The target, a HicB-like antitoxin domain-containing protein from Pseudoramibacter alactolyticus: MSRQYSYPAVFDIHPTFFTITFPDLPIEPIRFAAEEIAESFDHAATVLGNYISESLIFGTPLPEPTPLTDLPLTSAQKGVMITISEVL

The starting binder, a 122-residue nanobody: QVQLQESGGGLVQAGGSLRLSCAVSGSNLVIIKADWYRQAPGKQRELVASLSFNGNANYADSVKGRFTITRDNAKNTVYLQMNSLKPEDTAVYYCHADIFNLLGENGVEDYWGQGTQVTVSS

In silico complex, binder last:
């Protein structure tokens, strides 16, 4: 049986690159070139999945995800929910 | 400007196959979720298939095992493979997608195509 986990990711946009952060999770920022938007989503989903998998294995509590509407985004930031499935 | 354009509809005999395509135009975008809906004359529009970003597909009971939703991220195109078609599959088929646009105002927005007619003769 699998469960779905969703967390907001924040894309922080700069002229030639962007970064992705997860405001609710202690995941290091991930950097991409501006043209790598599709690759960045796949990578962010993998990183989130790895973090959640490790948390489940070691019993680390997972925080409630912050709704996108509650994120204090600047004009250079975009938010999106990233959803992954994990086998329990 | 993001636009969705369906193609691949037409007339087919029962038992036949069609593949619908939904081309998403625009740059700097990612399809977060894609759906196919259909609307037969005199009926409400119904969800036929959905495909989440992580690859999970869901289908209406009436099409399970016969229809397959897929996508090609390199072409920004979503497909609906329709096999073993029945007259009751006759409808206008609509593409729907949630799209993240890095340069857009709101990040994720949803879009609809104009629809493509599928007619299955007995």
């Amino acid at each position: 049986m699998s469960r779905q986990y969703s967390y907001p990711a924040v894309f922080d946009i700069h002229p030639t690159f962007f970064t992705i952060t997860f405001p609710d999770l202690p995941i290091e920022p991930i950097r991409f070139a501006a043209e790598e938007i599709a690759e960045s989503f796949d990578h962010a989903a993998t990183v989130l999945g790895n973090y959640i998998s490790e948390s489940l294995i070691f019993g680390t509590p997972l925080p409630e995800p912050t709704p996108l509407t509650d994120l204090p985004l600047t004009s250079a930031q975009k938010g999106v929910m990233i959803t992954i499935s994990e086998v329990l | 400007q993001v636009q969705l354009q369906e193609s691949g509809g037409g007339l087919v005999q029962a038992g036949g196959s069609l593949r619908l395509s939904c081309a998403v135009s625009g740059s700097n975008l990612v399809i977060i979720k894609a759906d196919w809906y259909r609307q037969a004359p005199g009926k409400q529009r119904e969800l036929v298939a959905s495909l989440s970003f992580n690859g999970n597909a869901n289908y209406a009971d009436s099409v399970k095992g016969r229809f397959t939703i897929t996508r090609d991220n390199a072409k920004n195109t979503v497909y609906l493979q329709m096999n073993s078609l029945k007259p009751e599959d006759t409808a206008v088929y609509y593409c729907h997608a949630d799209i993240f646009n890095l340069l857009g105002e709101n990040g994720v927005e949803d879009y609809w195509g104009q629809g493509t007619q599928v007619t299955v003769s007995s």

The site combined helical target residues (Ile37, Ala38, Phe41), the adjoining loop (Ala34 to Glu36) and strand residues including Phe11, Ile13, Phe18, Lys78 to Val80 and Thr83 to Ser85. Numbering is sequential along each chain, not by an antibody scheme. All structures and outcomes here were computed, and none was measured in an assay. Each candidate was made from, and compared with, the best design so far, called the template.

Candidate 1 carried p.Leu102Phe in CDR3, where leucine lay against target Phe11, Ile13, Phe18 and Ile37. It was predicted to bind worse and was dropped. No reliable pose emerged, so contacts could not explain the loss.

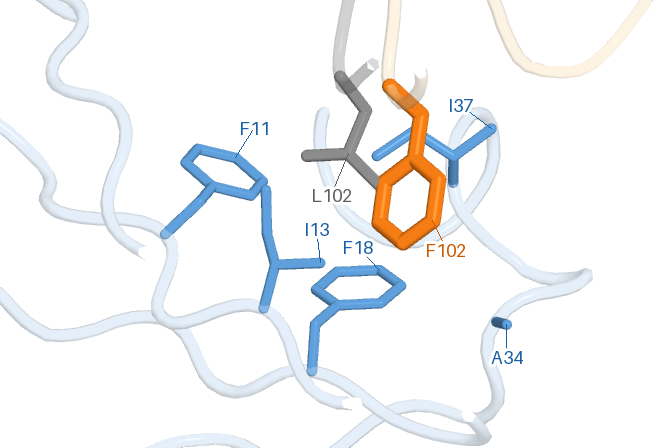
Substitution p.Leu102Phe (old side chain gray, new orange) with target Phe11, Ile13, Phe18 and Ile37 (blue). These views use one predicted model apiece and draw its polar contacts as dashes; a bond that most other predictions lack is treated as absent in the text.

Candidate 2, p.Asn54Gln, lengthened a CDR2 side chain that hydrogen-bonded to target Ser85. Predicted binding was about the same, and the template stood. Glutamine bonded to the Ser85 backbone and touched Ile84, apparently an even trade.

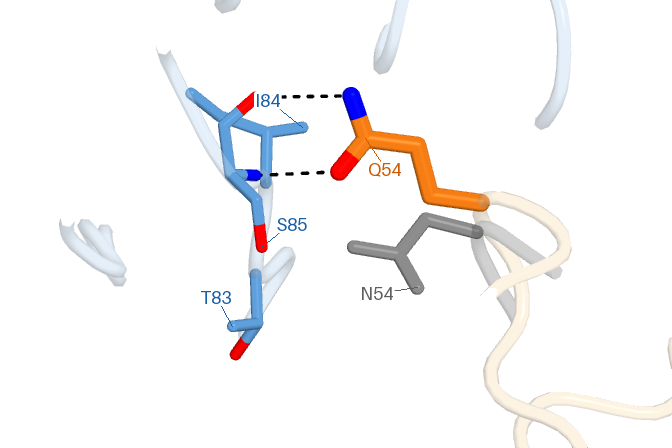
Substitution p.Asn54Gln with target Thr83, Ile84 and Ser85.

Candidate 3 introduced p.Asn28Leu in CDR1, where asparagine grazed target Ala34 and Ile37. Predicted to bind better, it became the template. Binder Leu28 and Leu102 now met target Ala34, and binder Val30 reached Ala38, although Leu102 left Phe11. The added nonpolar contact probably helped.

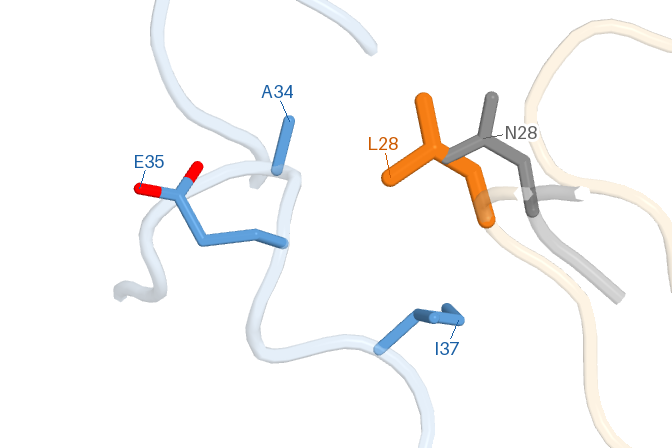
Substitution p.Asn28Leu with target Ala34, Glu35 and Ile37.

Candidate 4 combined p.Leu28Asn + p.Asn54Leu + p.Asn101Ser. Leu28 had rested on target Ala34, Asn54 had skimmed Thr83 and Ser85, and the Asn101 backbone had bonded to Lys78. The combination was predicted to bind better and was carried forward. The restored Asn28 hydrogen-bonded to the target backbone at Ala34 and Ile37, while Leu54 settled against target Gln4, Thr83 and Ile84. Ser101 hardly reached Lys78, which bonded instead to the backbone of binder Glu105. The loops may have resettled together, and no single substitution could be credited.

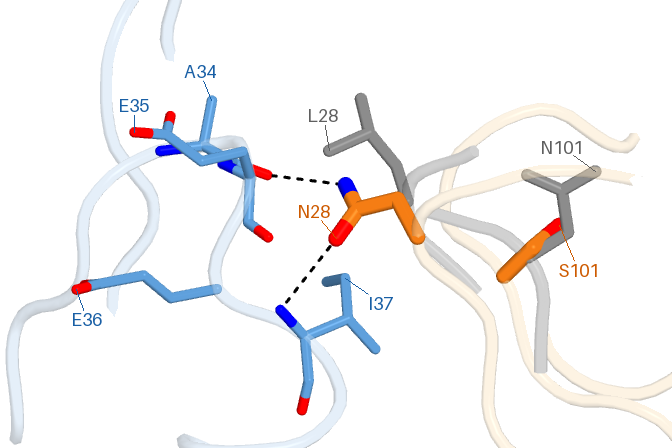
Substitutions p.Leu28Asn + p.Asn101Ser with target Ala34 to Ile37.

Candidate 5 carried p.Asn28Ala + p.Leu54Val + p.Gly107Ser. Asn28 and Leu54 held the contacts just described, and Gly107 brushed target Lys78 and Gly79. Predicted binding was far worse, and all three were discarded. Ser107 bonded to the Gly79 backbone, but Ala28 lost the hydrogen bonds and Val54 most of the packing. Any of the three could have contributed.

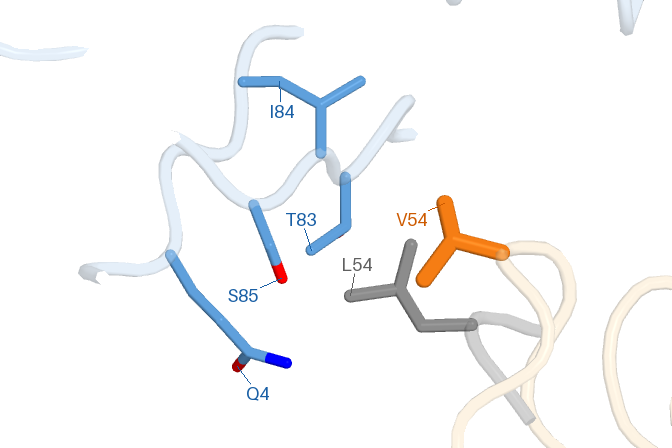
Substitution p.Leu54Val with target Gln4, Thr83, Ile84 and Ser85.

Candidate 6, p.Asn106Val, altered a residue in marginal contact with target Lys78. The prediction hardly moved, so the template remained. Valine was equally peripheral, which likely explained the indifference.

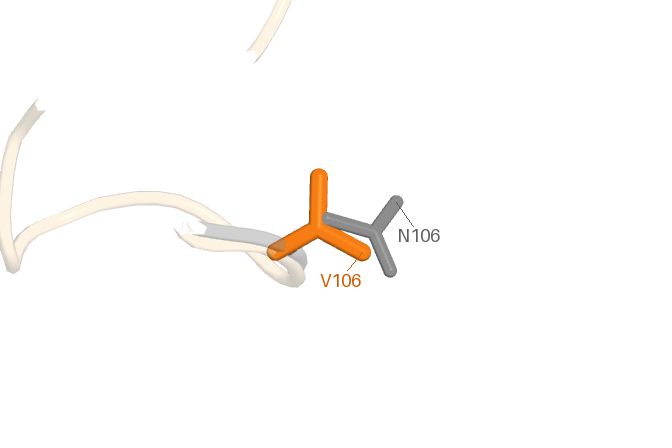
Substitution p.Asn106Val, with no target residue close enough to draw.

Candidate 7, p.Phe100Ala, removed a CDR3 ring that contacted target Phe11, Ile37, Phe41, Lys78 and Val80. It was predicted to bind worse and was set aside. The binder adopted another pose, with alanine touching only Phe41. The ring had presumably tied the target's helix and strands into one binding surface.

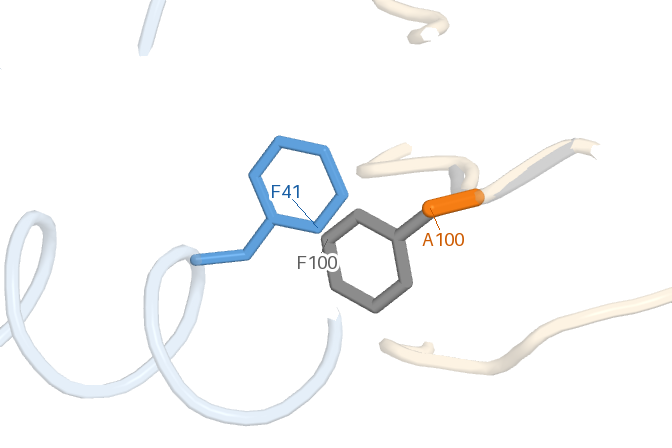
Substitution p.Phe100Ala with target Phe41, the old binder overlaid on the new pose.

Candidate 8, p.Leu54Asp, put a charge where leucine met target Gln4, Thr83 and Ile84. Modelled binding was essentially unchanged, and leucine stayed. Aspartate hydrogen-bonded to target Ser85, and binder Phe53 gained contact with target Asp42, plausibly offsetting the lost packing.

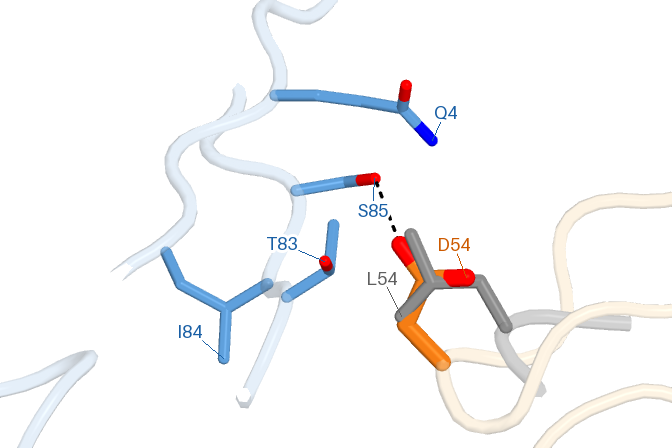
Substitution p.Leu54Asp with target Gln4, Thr83, Ile84 and Ser85.

Candidate 9 joined p.Leu54Lys + p.Leu102Lys + p.Gly107Asn. Leu54 lay against target Gln4, Thr83 and Ile84, Leu102 in the hydrophobic patch around Phe18, and Gly107 near Gly79. It was predicted to bind far worse and was rejected. No dependable pose was found. Burying lysine among nonpolar residues is costly, so position 102 was a plausible cause, though not an isolated one.

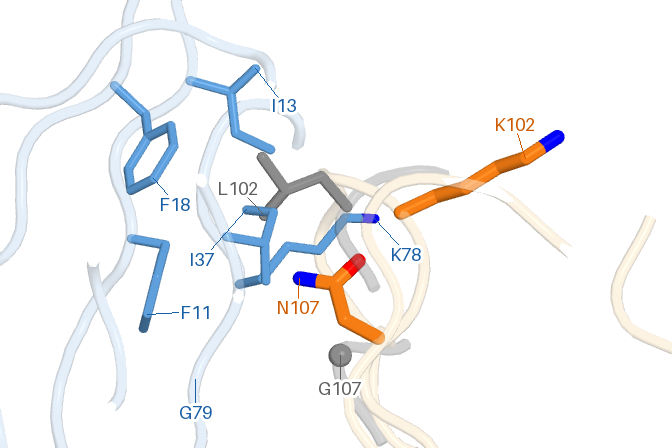
Substitutions p.Leu102Lys + p.Gly107Asn overlaid on the template's pose, with target Phe11, Phe18, Lys78 and Gly79.

Candidate 10, p.Ser101Gln, enlarged a residue that only grazed target Lys78. Serine was retained, since predicted binding became far worse. Glutamine added no contact, and binder Asn28 lost its bonds to the target backbone. Extra bulk in CDR3 may have disturbed the seating of CDR1.

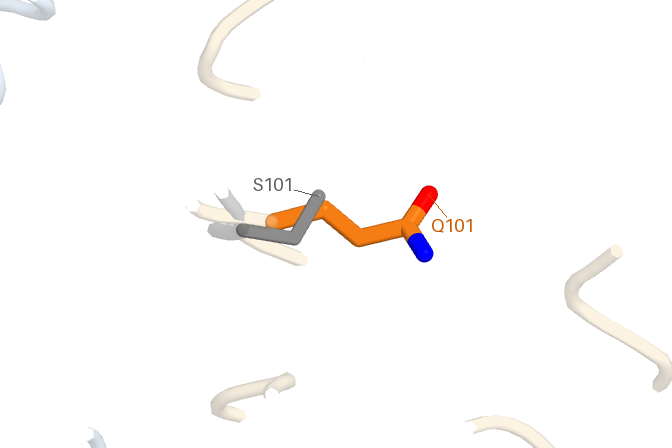
Substitution p.Ser101Gln, with no target residue close enough to draw.

Candidate 11, p.Gly107Leu, added a side chain where glycine skimmed target Lys78 and Gly79. It was predicted to bind worse and was not kept. Leucine reached target Phe11, Lys78 and Val80, and binder Asn28 gained hydrogen bonds, but binder Val30, Phe100 and Leu102 each gave up some packing. The newcomer seemed to compete with established contacts.

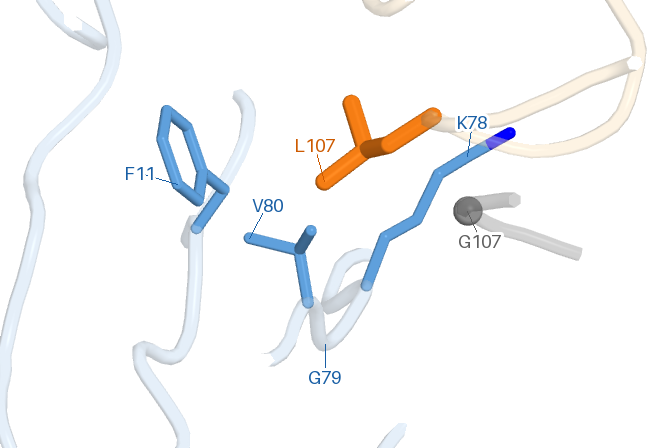
Substitution p.Gly107Leu with target Phe11, Lys78, Gly79 and Val80.

Candidate 12, p.Leu102Trp, replaced the leucine touching target Phe11, Ile13, Phe18, Ile37 and Lys78. Far worse predicted binding left the template in place. In a different pose, tryptophan lay on target Phe41, Ala45 and Ile82 and bonded to the Met81 backbone. Its double ring was probably too large for the original patch.

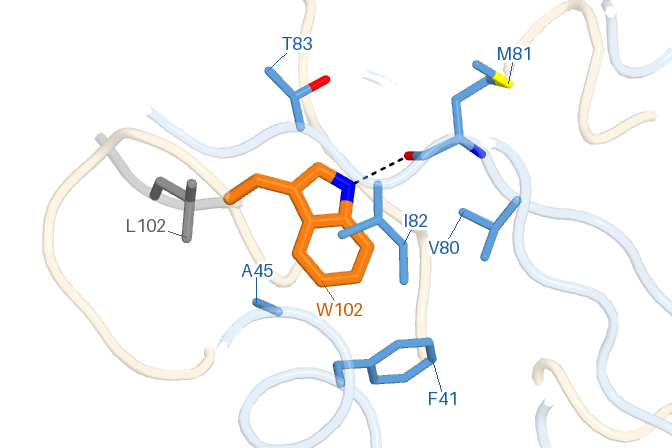
Substitution p.Leu102Trp with target Phe41, Ala45, Met81 and Ile82, the old binder overlaid on the new pose.

Candidate 13, p.Gly107Asp, changed the glycine beside target Lys78 and Gly79. It was predicted to bind far worse, so glycine stayed. Aspartate leaned on Lys78 and bonded to the Gly79 backbone, yet binder Asn28 lost its hydrogen bonds. With both nonpolar and acidic replacements disfavored, the loop may have needed glycine's small size or backbone freedom.

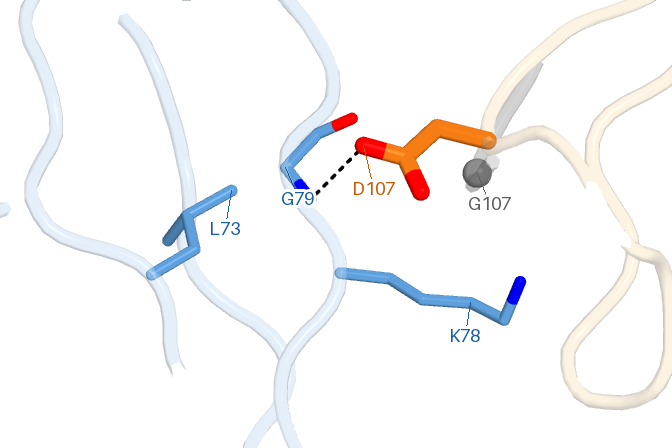
Substitution p.Gly107Asp with target Leu73, Lys78 and Gly79.

Candidate 14 applied p.Leu102Phe to the current template, whose leucine contacted target Phe11, Ile13, Phe18, Ile37 and Lys78. It was predicted to bind better and became the template. Phenylalanine kept all these partners except Lys78, and its ring plausibly suited the aromatic patch. Candidate 1 had carried the same substitution without Leu54 and Ser101, so the benefit apparently depended on one or both.

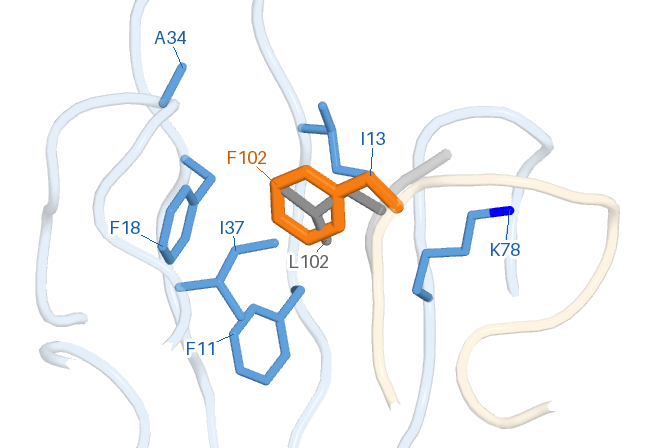
Substitution p.Leu102Phe with target Phe11, Ile13, Phe18, Ile37 and Lys78.

Candidate 15 combined p.Asn28Lys + p.Val30Trp + p.Glu105Gln. Asn28 bonded to the target backbone at Ala34, Glu36 and Ile37, Val30 sat against Ile37, Ala38 and Phe41, and the Glu105 backbone bonded to Lys78. Predicted to bind far worse, it was discarded. It could not be placed with confidence, so lost hydrogen bonds and crowding at the helix remained conjectures.

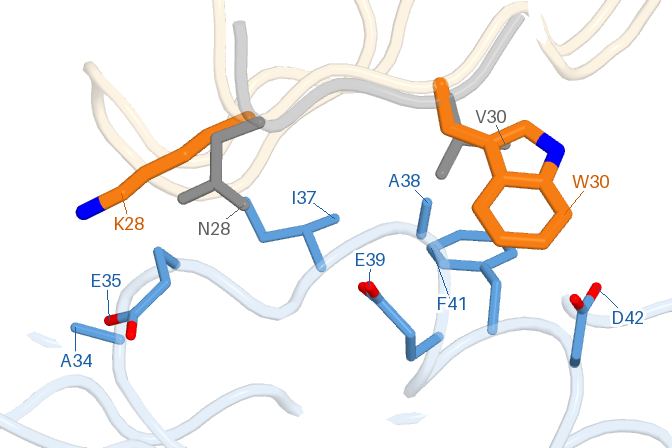
Substitutions p.Asn28Lys + p.Val30Trp overlaid on the template's pose, with target Ala34, Ile37, Ala38 and Phe41.

Candidate 16, p.Ser101Arg, replaced a serine that now brushed target Ile37. Predicted binding was far worse, and the template held. The pose changed, and arginine found no stable partner on the target. As with glutamine, a long side chain seemed hard to accommodate.

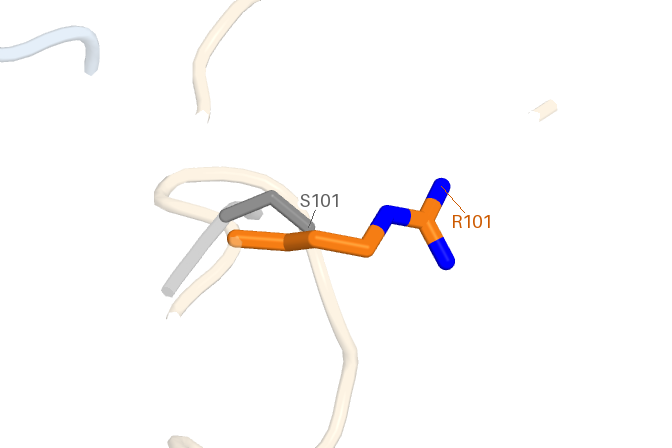
Substitution p.Ser101Arg, the old binder overlaid on the new pose, with no target residue close enough to draw.

Candidate 17 carried p.Leu54Tyr + p.Phe100Leu + p.Leu103Phe. Leu54 touched target Gln4, Thr83 and Ile84, Phe100 spanned helix and strands, and Leu103 scarcely met Lys78. It was predicted to bind far worse and was dropped. No trustworthy pose resulted. Losing the Phe100 ring was a reasonable suspect, given candidate 7, but the effects could not be separated.

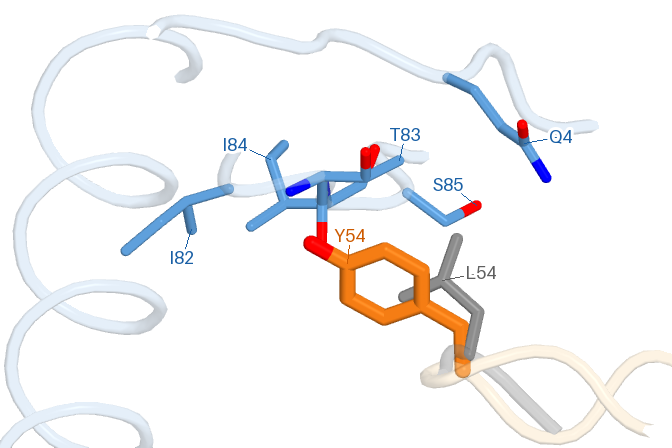
Substitution p.Leu54Tyr overlaid on the template's pose, with target Gln4 and Ile82 to Ser85.

Candidate 18, p.Phe100Trp, enlarged the ring lying among target Phe11, Ile37, Phe41, Lys78 and Val80. The prediction was for far worse binding, and phenylalanine stayed. There was no reliable pose to inspect, but together with the alanine result this suggested a close requirement for size and shape.

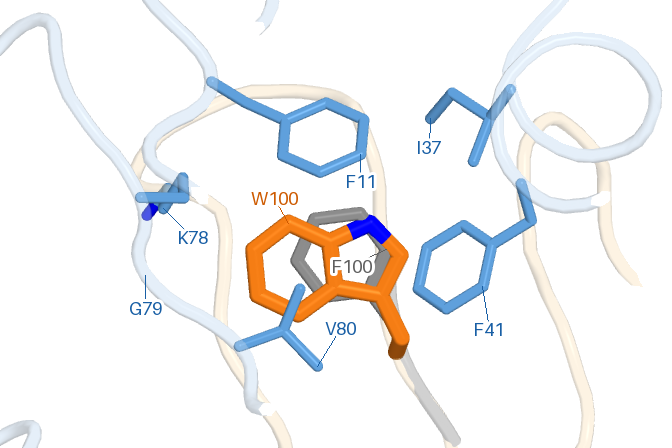
Substitution p.Phe100Trp overlaid on the template's pose, with target Phe11, Ile37, Phe41 and Val80.

The best design was candidate 14, which differed from the start by p.Asn54Leu + p.Asn101Ser + p.Leu102Phe. It was predicted to bind far better than the starting nanobody, with a confidently modelled interface.

Its sequence: QVQLQESGGGLVQAGGSLRLSCAVSGSNLVIIKADWYRQAPGKQRELVASLSFLGNANYADSVKGRFTITRDNAKNTVYLQMNSLKPEDTAVYYCHADIFSFLGENGVEDYWGQGTQVTVSS

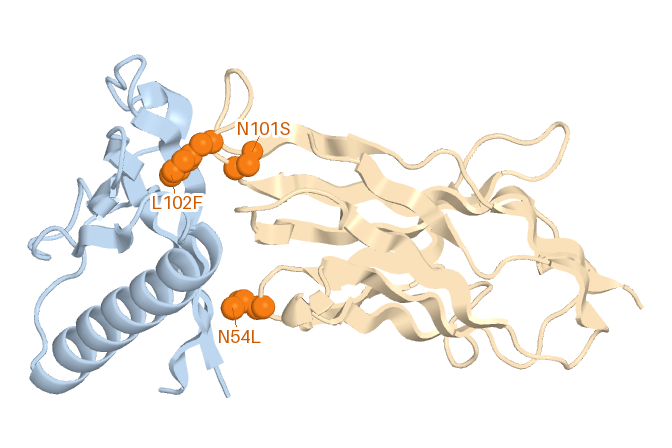
The whole final complex, target pale blue and binder pale orange, with side chains that differ from the start as orange spheres.

Overall, the predictions favored a hydrophobic center built on two binder phenylalanines: Phe100 bridging target Phe11, Ile37, Phe41 and Val80, and Phe102 covering target Phe11, Ile13, Phe18 and Ile37. The latter helped only in the template containing Leu54 and Ser101. Binder Val30, Ile32 and Phe53 added nonpolar contact around target Phe41, as Val108 did at target Val80. Around this center, binder Asn28 supplied an amide for the target backbone, while the backbones of binder Gly104 and Glu105 held target Lys78.

The predictions also favored small residues at binder positions 101 and 107, serine and glycine respectively, whereas position 54 accepted leucine or aspartate and position 106 asparagine or valine. They disfavored tryptophan at 100 or 102, removal of the ring at 100, long side chains at 101, and new contacts at 107 gained at the expense of existing ones.